The target is a PadR family transcriptional regulator from Thermotogaceae.

Target sequence: MRHCHGHGMGRGGHFLEALVLLLIAEEPAHGYEIAKKLSELGVGFEGVGPMGNLYRLLARLEAEGLVQSEWDVLGGGPARRMYRITEDGKQRLSFLADRLRFQKNLLEEFFKRYEQLFGQGRE

Starting nanobody, numbered sequentially along the chain: QLQLVESGGGLVQAGGSMRLSCAASRNIGSFIMGWHRQAPGKQRELVAKIWSEYGRYADSVKGRFTISRDNTKNTVYLQMNSLKVEDTAVYYCAASESRPAKIYWGQGTQVTVSS

Co-folded model of the target and the binder:
Amino acid sequence: MRHCHGHGMGRGGHFLEALVLLLIAEEPAHGYEIAKKLSELGVGFEGVGPMGNLYRLLARLEAEGLVQSEWDVLGGGPARRMYRITEDGKQRLSFLADRLRFQKNLLEEFFKRYEQLFGQGRE
Amino acid sequence: QLQLVESGGGLVQAGGSMRLSCAASRNIGSFIMGWHRQAPGKQRELVAKIWSEYGRYADSVKGRFTISRDNTKNTVYLQMNSLKVEDTAVYYCAASESRPAKIYWGQGTQVTVSS
Repeated sequence: MRHCHGHGMGRGGHFLEALVLLLIAEEPAHGYEIAKKLSELGVGFEGVGPMGNLYRLLARLEAEGLVQSEWDVLGGGPARRMYRITEDGKQRLSFLADRLRFQKNLLEEFFKRYEQLFGQGRE
Repeated sequence: QLQLVESGGGLVQAGGSMRLSCAASRNIGSFIMGWHRQAPGKQRELVAKIWSEYGRYADSVKGRFTISRDNTKNTVYLQMNSLKVEDTAVYYCAASESRPAKIYWGQGTQVTVSS
């Protein structure tokens, strides 16, 4: 199956974008905090360069006007970018959520039919 | 230049409440604003920060302290409830500027919590 990124409605590729937008919409956060929250959800940033992938995504989201950043120097360490969601970002998140709900419902129908055929009784 | 002046500190009994204010010399709407504290013999630590309407807190004060701002008065507040003896410190108002990356400090106000 082919996937589209950005404004496309491809499956897998939009899930990370939706999660990142959701986490930022809940509260403004630094990139490292977003990475930590993704890790706590079990989302893969395992392997070489996972922070690089997140920071490239954040840069793209900011370039598209979906998030906004400012430098935060209050922490006593190096300055870090803090991100907040924009109104356009909330609209993008809403579209992504609708697409994910459709995929969820389709998966539920798949397992309902699978269990009826094989009688496992699991979800 | 940005000048920050704290007020509202003093002596309070454990379990009590206190509100600190930080008056800024000009508009603070674009700043990330914060409160730090320094207890005797310890390093200064971030207690709370606010960006726009969003407040963030150190674990040690979550649920007890609330940071807020009134941009029309160029003022940041720290409401401190359920105060503990370990909250005793000099409290400093701070502002984060992006361009250039710079921090502005107030003079500090003493908060003393007695048992």

All structures and binding outcomes here are computed predictions, not measurements.

## Position 51

What happens when W51A cuts a tryptophan in the binder's CDR2 loop down to alanine?

Prediction: Modelled binding is about the same. Trp51 lies against the target's Pro28, Ser69, Glu70, Met82, Tyr83 and Arg84, while alanine reaches only Met82. Binder Ser98 gains packing against target Glu70, but the contacts do not explain why losing the ring costs so little. The starting design remains the baseline.

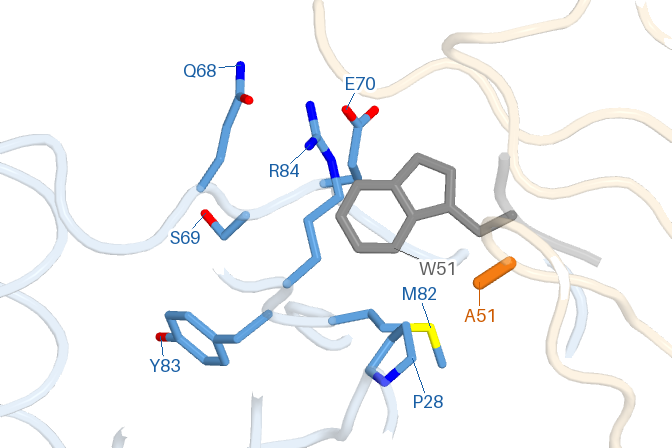
W51A beside target Pro28, Glu70, Met82 and Arg84, with the old side chain gray, the new one orange and target residues blue. In every panel, a dashed line is a polar contact in that particular model; the text follows the consensus of the predictions, so the two can differ.

## Positions 99 and 103

How does the binder respond to R99K+I103P in CDR3?

Prediction: This mutant is predicted to bind more tightly. Neither arginine nor lysine at 99 holds a steady contact. Ile103 touches target Val73 and Leu74, whereas Pro103 keeps only Val73, and binder Ile32 also loses Leu74. Proline may help by restricting the loop's shape, though neither mutation is tested alone. Both enter the baseline.

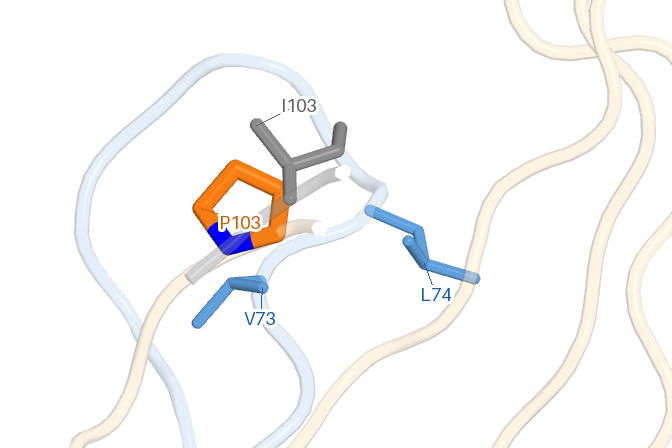
I103P with target Val73 and Leu74.

## Positions 31, 33 and 101

What follows from F31S+M33A+A101P, which shrinks two CDR1 side chains and adds a proline to CDR3?

Prediction: The modelled interaction gets stronger. Before and after, binder residue 31 has no lasting contact, 33 grazes target Leu74, and 101 rests on target Trp71. Binder Ile32 regains Leu74, while binder Ser98 loses a hydrogen bond to the Trp71 backbone. These shifts offer no clear cause, and all three mutations are carried forward.

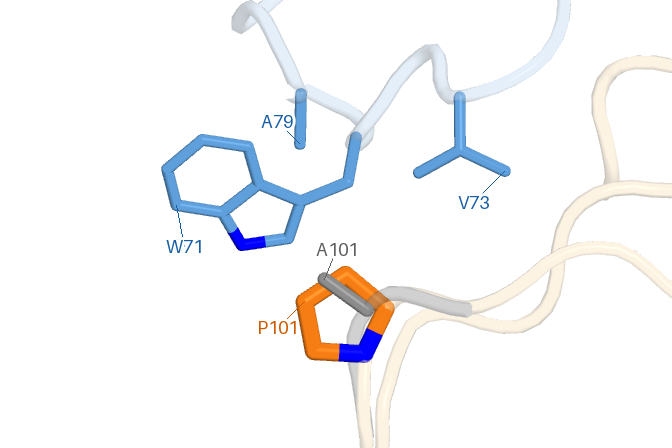
A101P with target Trp71, Val73 and Ala79.

## Position 30

Does it matter if S30G removes a small CDR1 side chain?

Prediction: Predicted binding hardly changes. Serine and glycine both just brush target Glu70, so there is probably little to lose. Binder Lys49 gains packing against target Asp72 without evident benefit, and the baseline keeps Ser30.

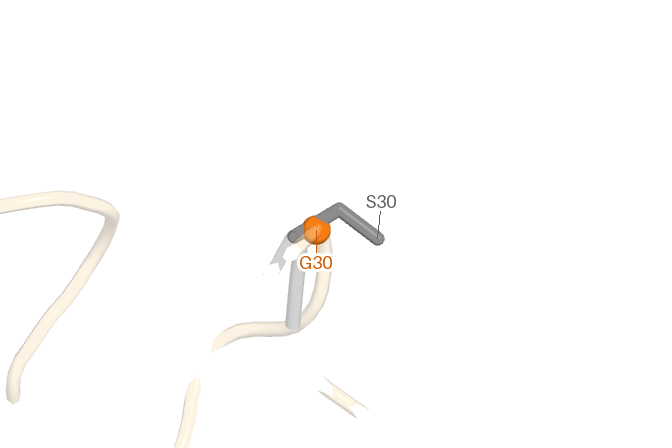
The binder's S30G site.

## Position 29

What does G29A do by adding a methyl group next door in CDR1?

Prediction: The modelled interaction holds level. Neither glycine nor alanine settles against the target, and the loop appears to accommodate either. Gly29 stays.

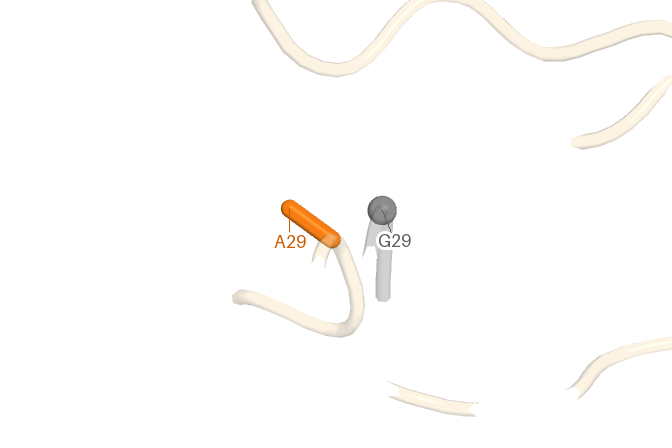
The binder's G29A site.

## Positions 32, 51 and 95

How does I32K+W51N+A95V, with a mutation in each CDR, fare?

Prediction: Predicted binding is far weaker, and the mutant cannot be placed reliably on the target. In the baseline, Ile32 sits against target Glu70, Asp72, Leu74 and Met82, Trp51 covers its broad patch, and Ala95 skims target Leu74. Since alanine is tolerated at 51, losing the ring alone seems an unlikely cause. Burying a lysine at 32 could be costly, but any of the three may contribute. None is kept.

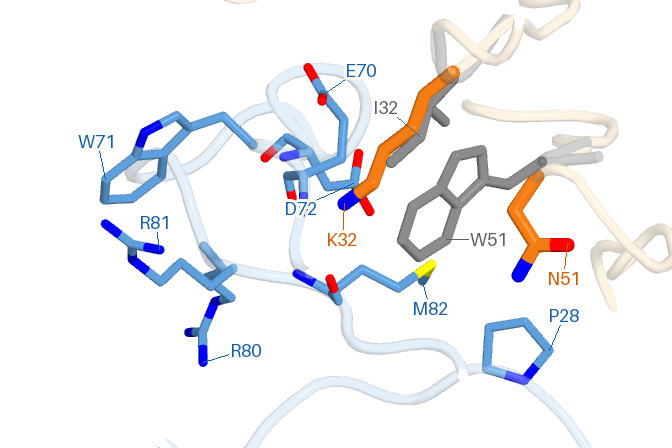
I32K and W51N, laid onto the earlier design's pose, near target Pro28, Glu70, Asp72 and Met82.

## Position 100

What comes of P100S, which trades a rigid CDR3 residue for a small polar one?

Prediction: The binder is predicted to bind more tightly. Pro100 has no steady partner, while Ser100 lightly touches target Glu70, Trp71 and Val73. Binder Lys49 now packs against target Asp72 and Leu74, and binder Ser96 against Val73. In exchange, Ser96 loses its hydrogen bond to the Trp71 backbone, and binder Ile32 leaves Leu74. A more flexible backbone may let the loop settle better. Ser100 joins the baseline.

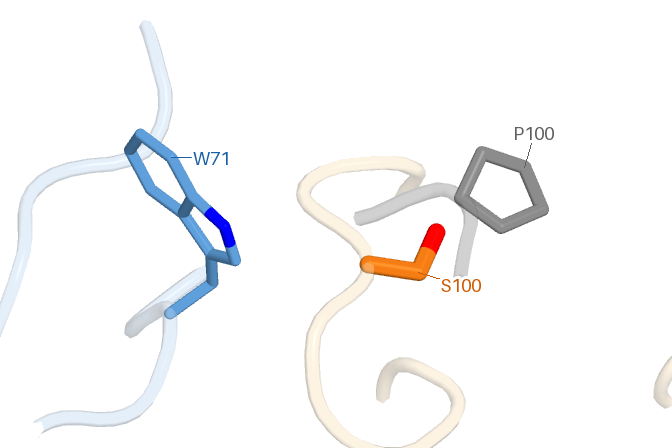
P100S with target Trp71.

## Position 97

What is the effect of E97V, replacing an acidic CDR3 residue with a branched hydrophobic one?

Prediction: The modelled interaction gets weaker. Glu97 only grazes target Glu70, and valine has no stable contact. The packing just gained by binder Lys49 and Ser96 disappears, although binder Ile32 recovers target Leu74 and Ser96 gains a hydrogen bond to the target's Val73 backbone. The effect may be indirect, through loop shape. Glu97 is retained.

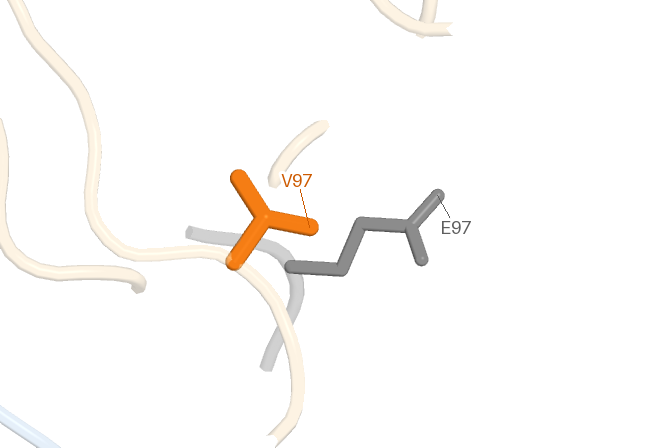
The binder's E97V site.

## Position 53

Does shortening an acidic CDR2 side chain with E53D make a difference?

Prediction: Predicted binding is stronger. Glu53 has no steady partner, but Asp53 forms a salt bridge with Arg84 on a target strand. Target Glu27 also gains a hydrogen bond and packing from binder Tyr54, plus a salt bridge from binder Arg56. The shorter side chain seems to place its charge better and help its neighbours engage. This mutant becomes the baseline.

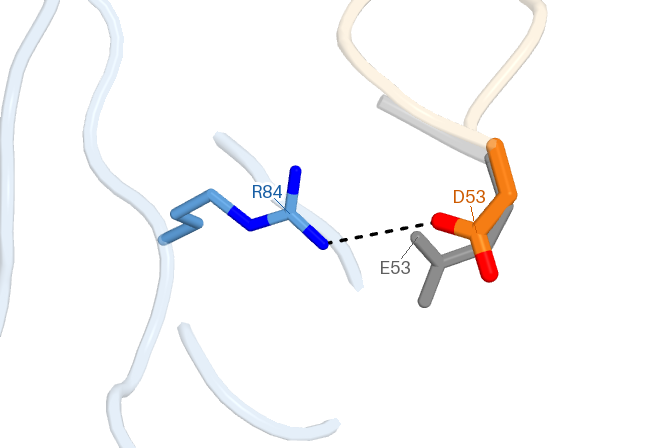
E53D with target Arg84.

## Position 54

What if Y54W enlarges the neighbouring aromatic ring in CDR2?

Prediction: The mutant is predicted to bind about as tightly. Both rings lie against target Glu27 and Pro28. Tryptophan adds target Met82 but gives up tyrosine's hydrogen bond to Glu27, plausibly an even trade. Tyr54 stays.

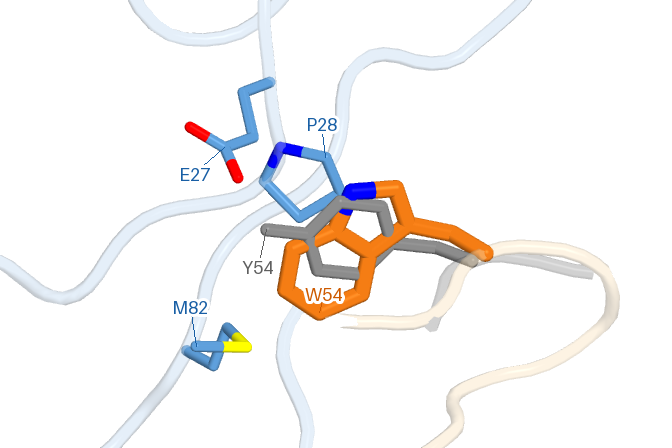
Y54W with target Glu27, Pro28 and Met82.

## Positions 32 and 94

How does the interface take I32F+A94Y, which adds aromatic rings to CDR1 and CDR3?

Prediction: The modelled interaction gets much weaker. Phe32 keeps isoleucine's contacts with target Glu70, Asp72 and Met82 and adds Trp71. Tyr94 meets target Val73, where alanine only skimmed Leu74. However, the binder's framework His36 loses both its packing against Leu74 and its hydrogen bond to that residue's backbone. The added bulk may push this target loop away. Both mutations are dropped.

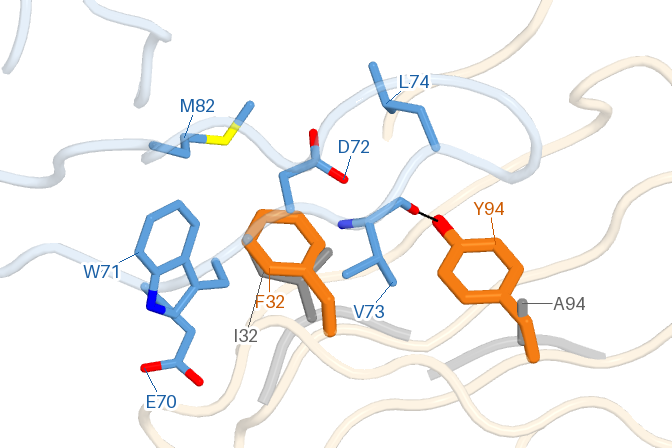
I32F+A94Y with target Glu70 through Leu74 and Met82.

## Positions 30 and 52

What does S30G+S52T, replacing a serine in both CDR1 and CDR2, do?

Prediction: Modelled binding is essentially unchanged. Gly30 again just brushes target Glu70. Thr52 preserves serine's hydrogen bond to target Arg84, as its hydroxyl allows, and adds packing there with no apparent reward. The baseline keeps both serines.

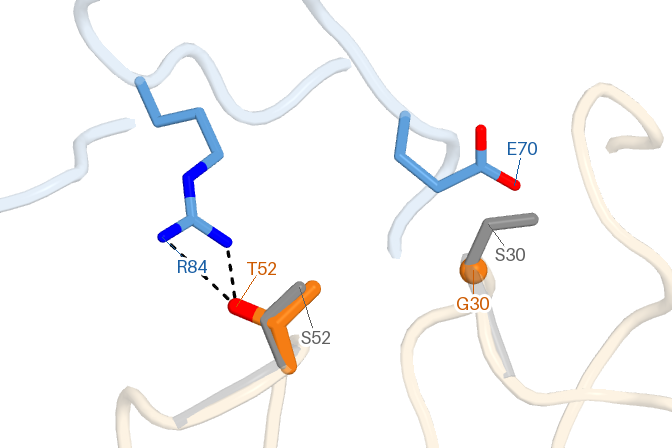
S30G+S52T with target Glu70 and Arg84.

## Position 98

How does the same serine-to-threonine swap play out in CDR3, as S98T?

Prediction: There is little change in predicted binding. Ser98 hydrogen-bonds to target Glu70, whereas threonine scarcely reaches it, suggesting that this bond is dispensable. Ser98 remains.

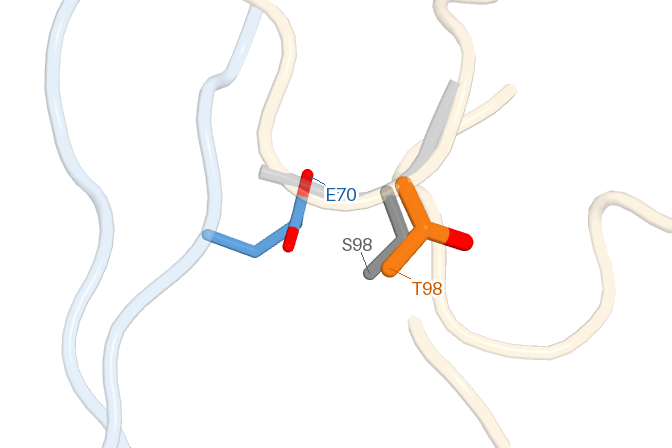
S98T with target Glu70.

## Positions 32 and 52

What results from I32L+S52Y, which reshapes a CDR1 side chain and enlarges one in CDR2?

Prediction: This mutant is predicted to bind more weakly. Leu32 keeps target Asp72, trades Met82 for Leu74, and meets Glu70 through a backbone hydrogen bond. Tyr52 packs against target Arg84 but moves its hydrogen bond to target Gln68. Elsewhere, binder Lys49 loses packing with Asp72, binder Ser98 its bond to Glu70, and binder Lys99 a salt bridge it makes in the baseline with target Glu62. Such scattered losses suggest a shifted fit, from either mutation or both. Neither is adopted.

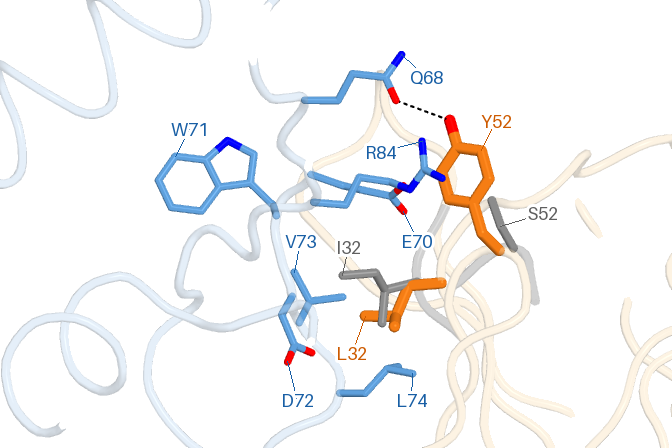
I32L+S52Y with target Gln68, Glu70, Asp72, Leu74 and Arg84.

## Positions 30, 49 and 54

Where does S30G+K49H+Y54V, spanning CDR1 and CDR2, leave the binder?

Prediction: Predicted binding is far weaker. His49 hydrogen-bonds to target Asp72 and touches Met82, but lacks lysine's salt bridge to Asp72 and its packing there and on Leu74. Val54 loses tyrosine's hold on target Glu27 and Pro28. Binder Arg56 gains Met82 but loses its Glu27 salt bridge. As S30G alone is neutral in an earlier baseline, the CDR2 mutations are the likelier cause, though their shares are unknown. The baseline stands.

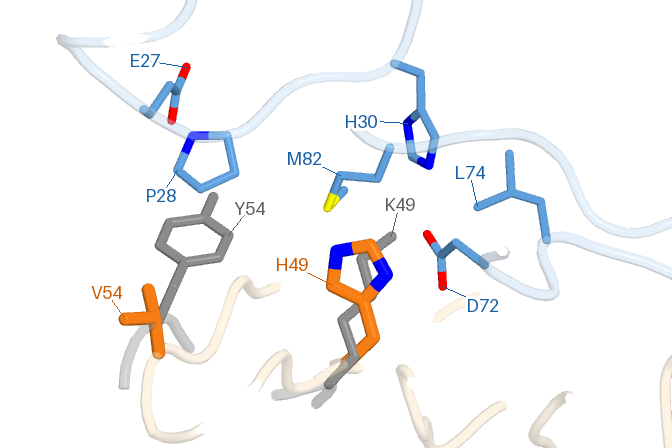
K49H and Y54V with target Glu27, Pro28, Asp72, Leu74 and Met82.

## Position 30 revisited

What happens when S30P constrains the CDR1 backbone?

Prediction: The modelled interaction stays much the same. Proline, like serine and glycine, makes only glancing contact with target Glu70, so this site seems tolerant of both rigid and flexible residues. Ser30 is kept.

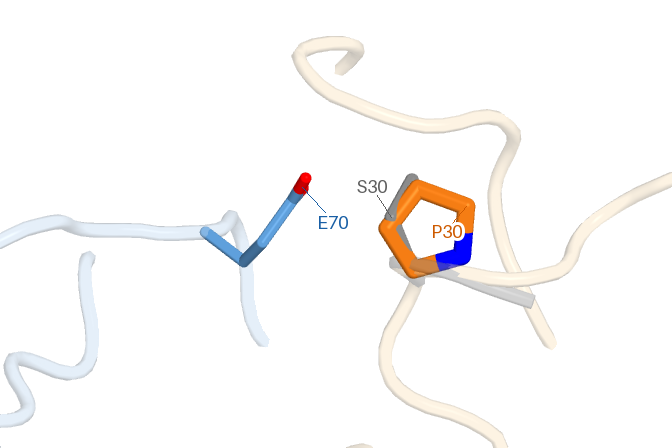
S30P with target Glu70.

## Positions 30, 31 and 101

How do the larger CDR1 and CDR3 side chains of S30L+S31R+P101M affect the complex?

Prediction: The modelled interaction gets weaker. Leu30 loses serine's light touch on target Glu70, while Arg31 packs there, unlike Ser31. Met101 keeps proline's contact with target Trp71 and adds Ala79. Binder Ile32 and Tyr54 gain target Leu74 and Met82, respectively. Yet binder Ser98 loses its bond to Glu70, and binder Lys99 loses both its salt bridge to target Glu62 and its hydrogen bond to the target's Ser69 backbone. The extra packing apparently cannot offset these polar losses, and no single mutation can be blamed. None is carried forward.

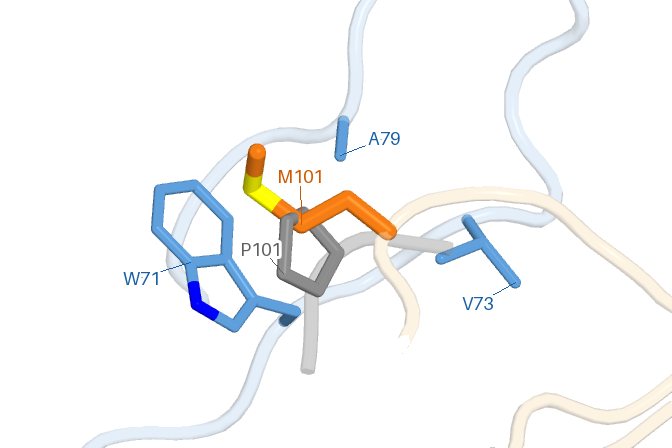
P101M with target Trp71, Val73 and Ala79.

## What this target wants

The best design carries F31S+M33A+E53D+R99K+P100S+A101P+I103P and is predicted to bind far more tightly than the starting nanobody.

Final sequence: QLQLVESGGGLVQAGGSMRLSCAASRNIGSSIAGWHRQAPGKQRELVAKIWSDYGRYADSVKGRFTISRDNTKNTVYLQMNSLKVEDTAVYYCAASESKSPKPYWGQGTQVTVSS

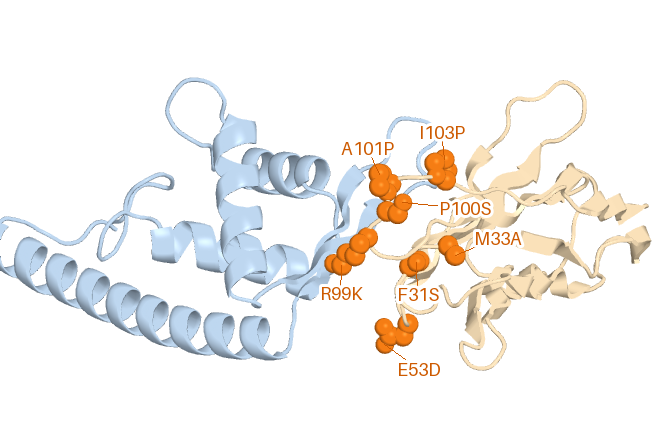
The final complex, with the target pale blue, the binder pale orange and side chains that differ from the start as orange spheres.

The predictions favor well-placed complementary charges. In the binder's CDR2, Lys49 pairs with target Asp72, Arg56 with target Glu27 and Glu33, and the short Asp53 with target Arg84. Alongside them, the models support a small hydroxyl side chain at 52 and an aromatic ring at 54, over target Glu27 and Pro28. Binder Trp51 covers a broad patch, although alanine does about as well in the starting design.

Along the target's stretch from Glu70 to Leu74, the favored binder keeps Ile32 and framework His36, the latter bonded to the Leu74 backbone. Its CDR3 has Glu97 and Ser100, which may act through loop shape, Pro101 against target Trp71, Ser96 and Pro103 against target Val73, and Lys99 reaching Glu62 on a target helix. Binder positions 29, 30 and 98 tolerate the single mutations tried.

The predictions disfavor valine at binder position 97, paired bulky rings at 32 and 94, and combinations that break the salt bridges of binder Lys49, Arg56 or Lys99. Every mutant replacing Ile32 has weaker predicted binding, though each carries other mutations too. Added packing is a poor guide here, especially when it comes at the expense of these polar contacts.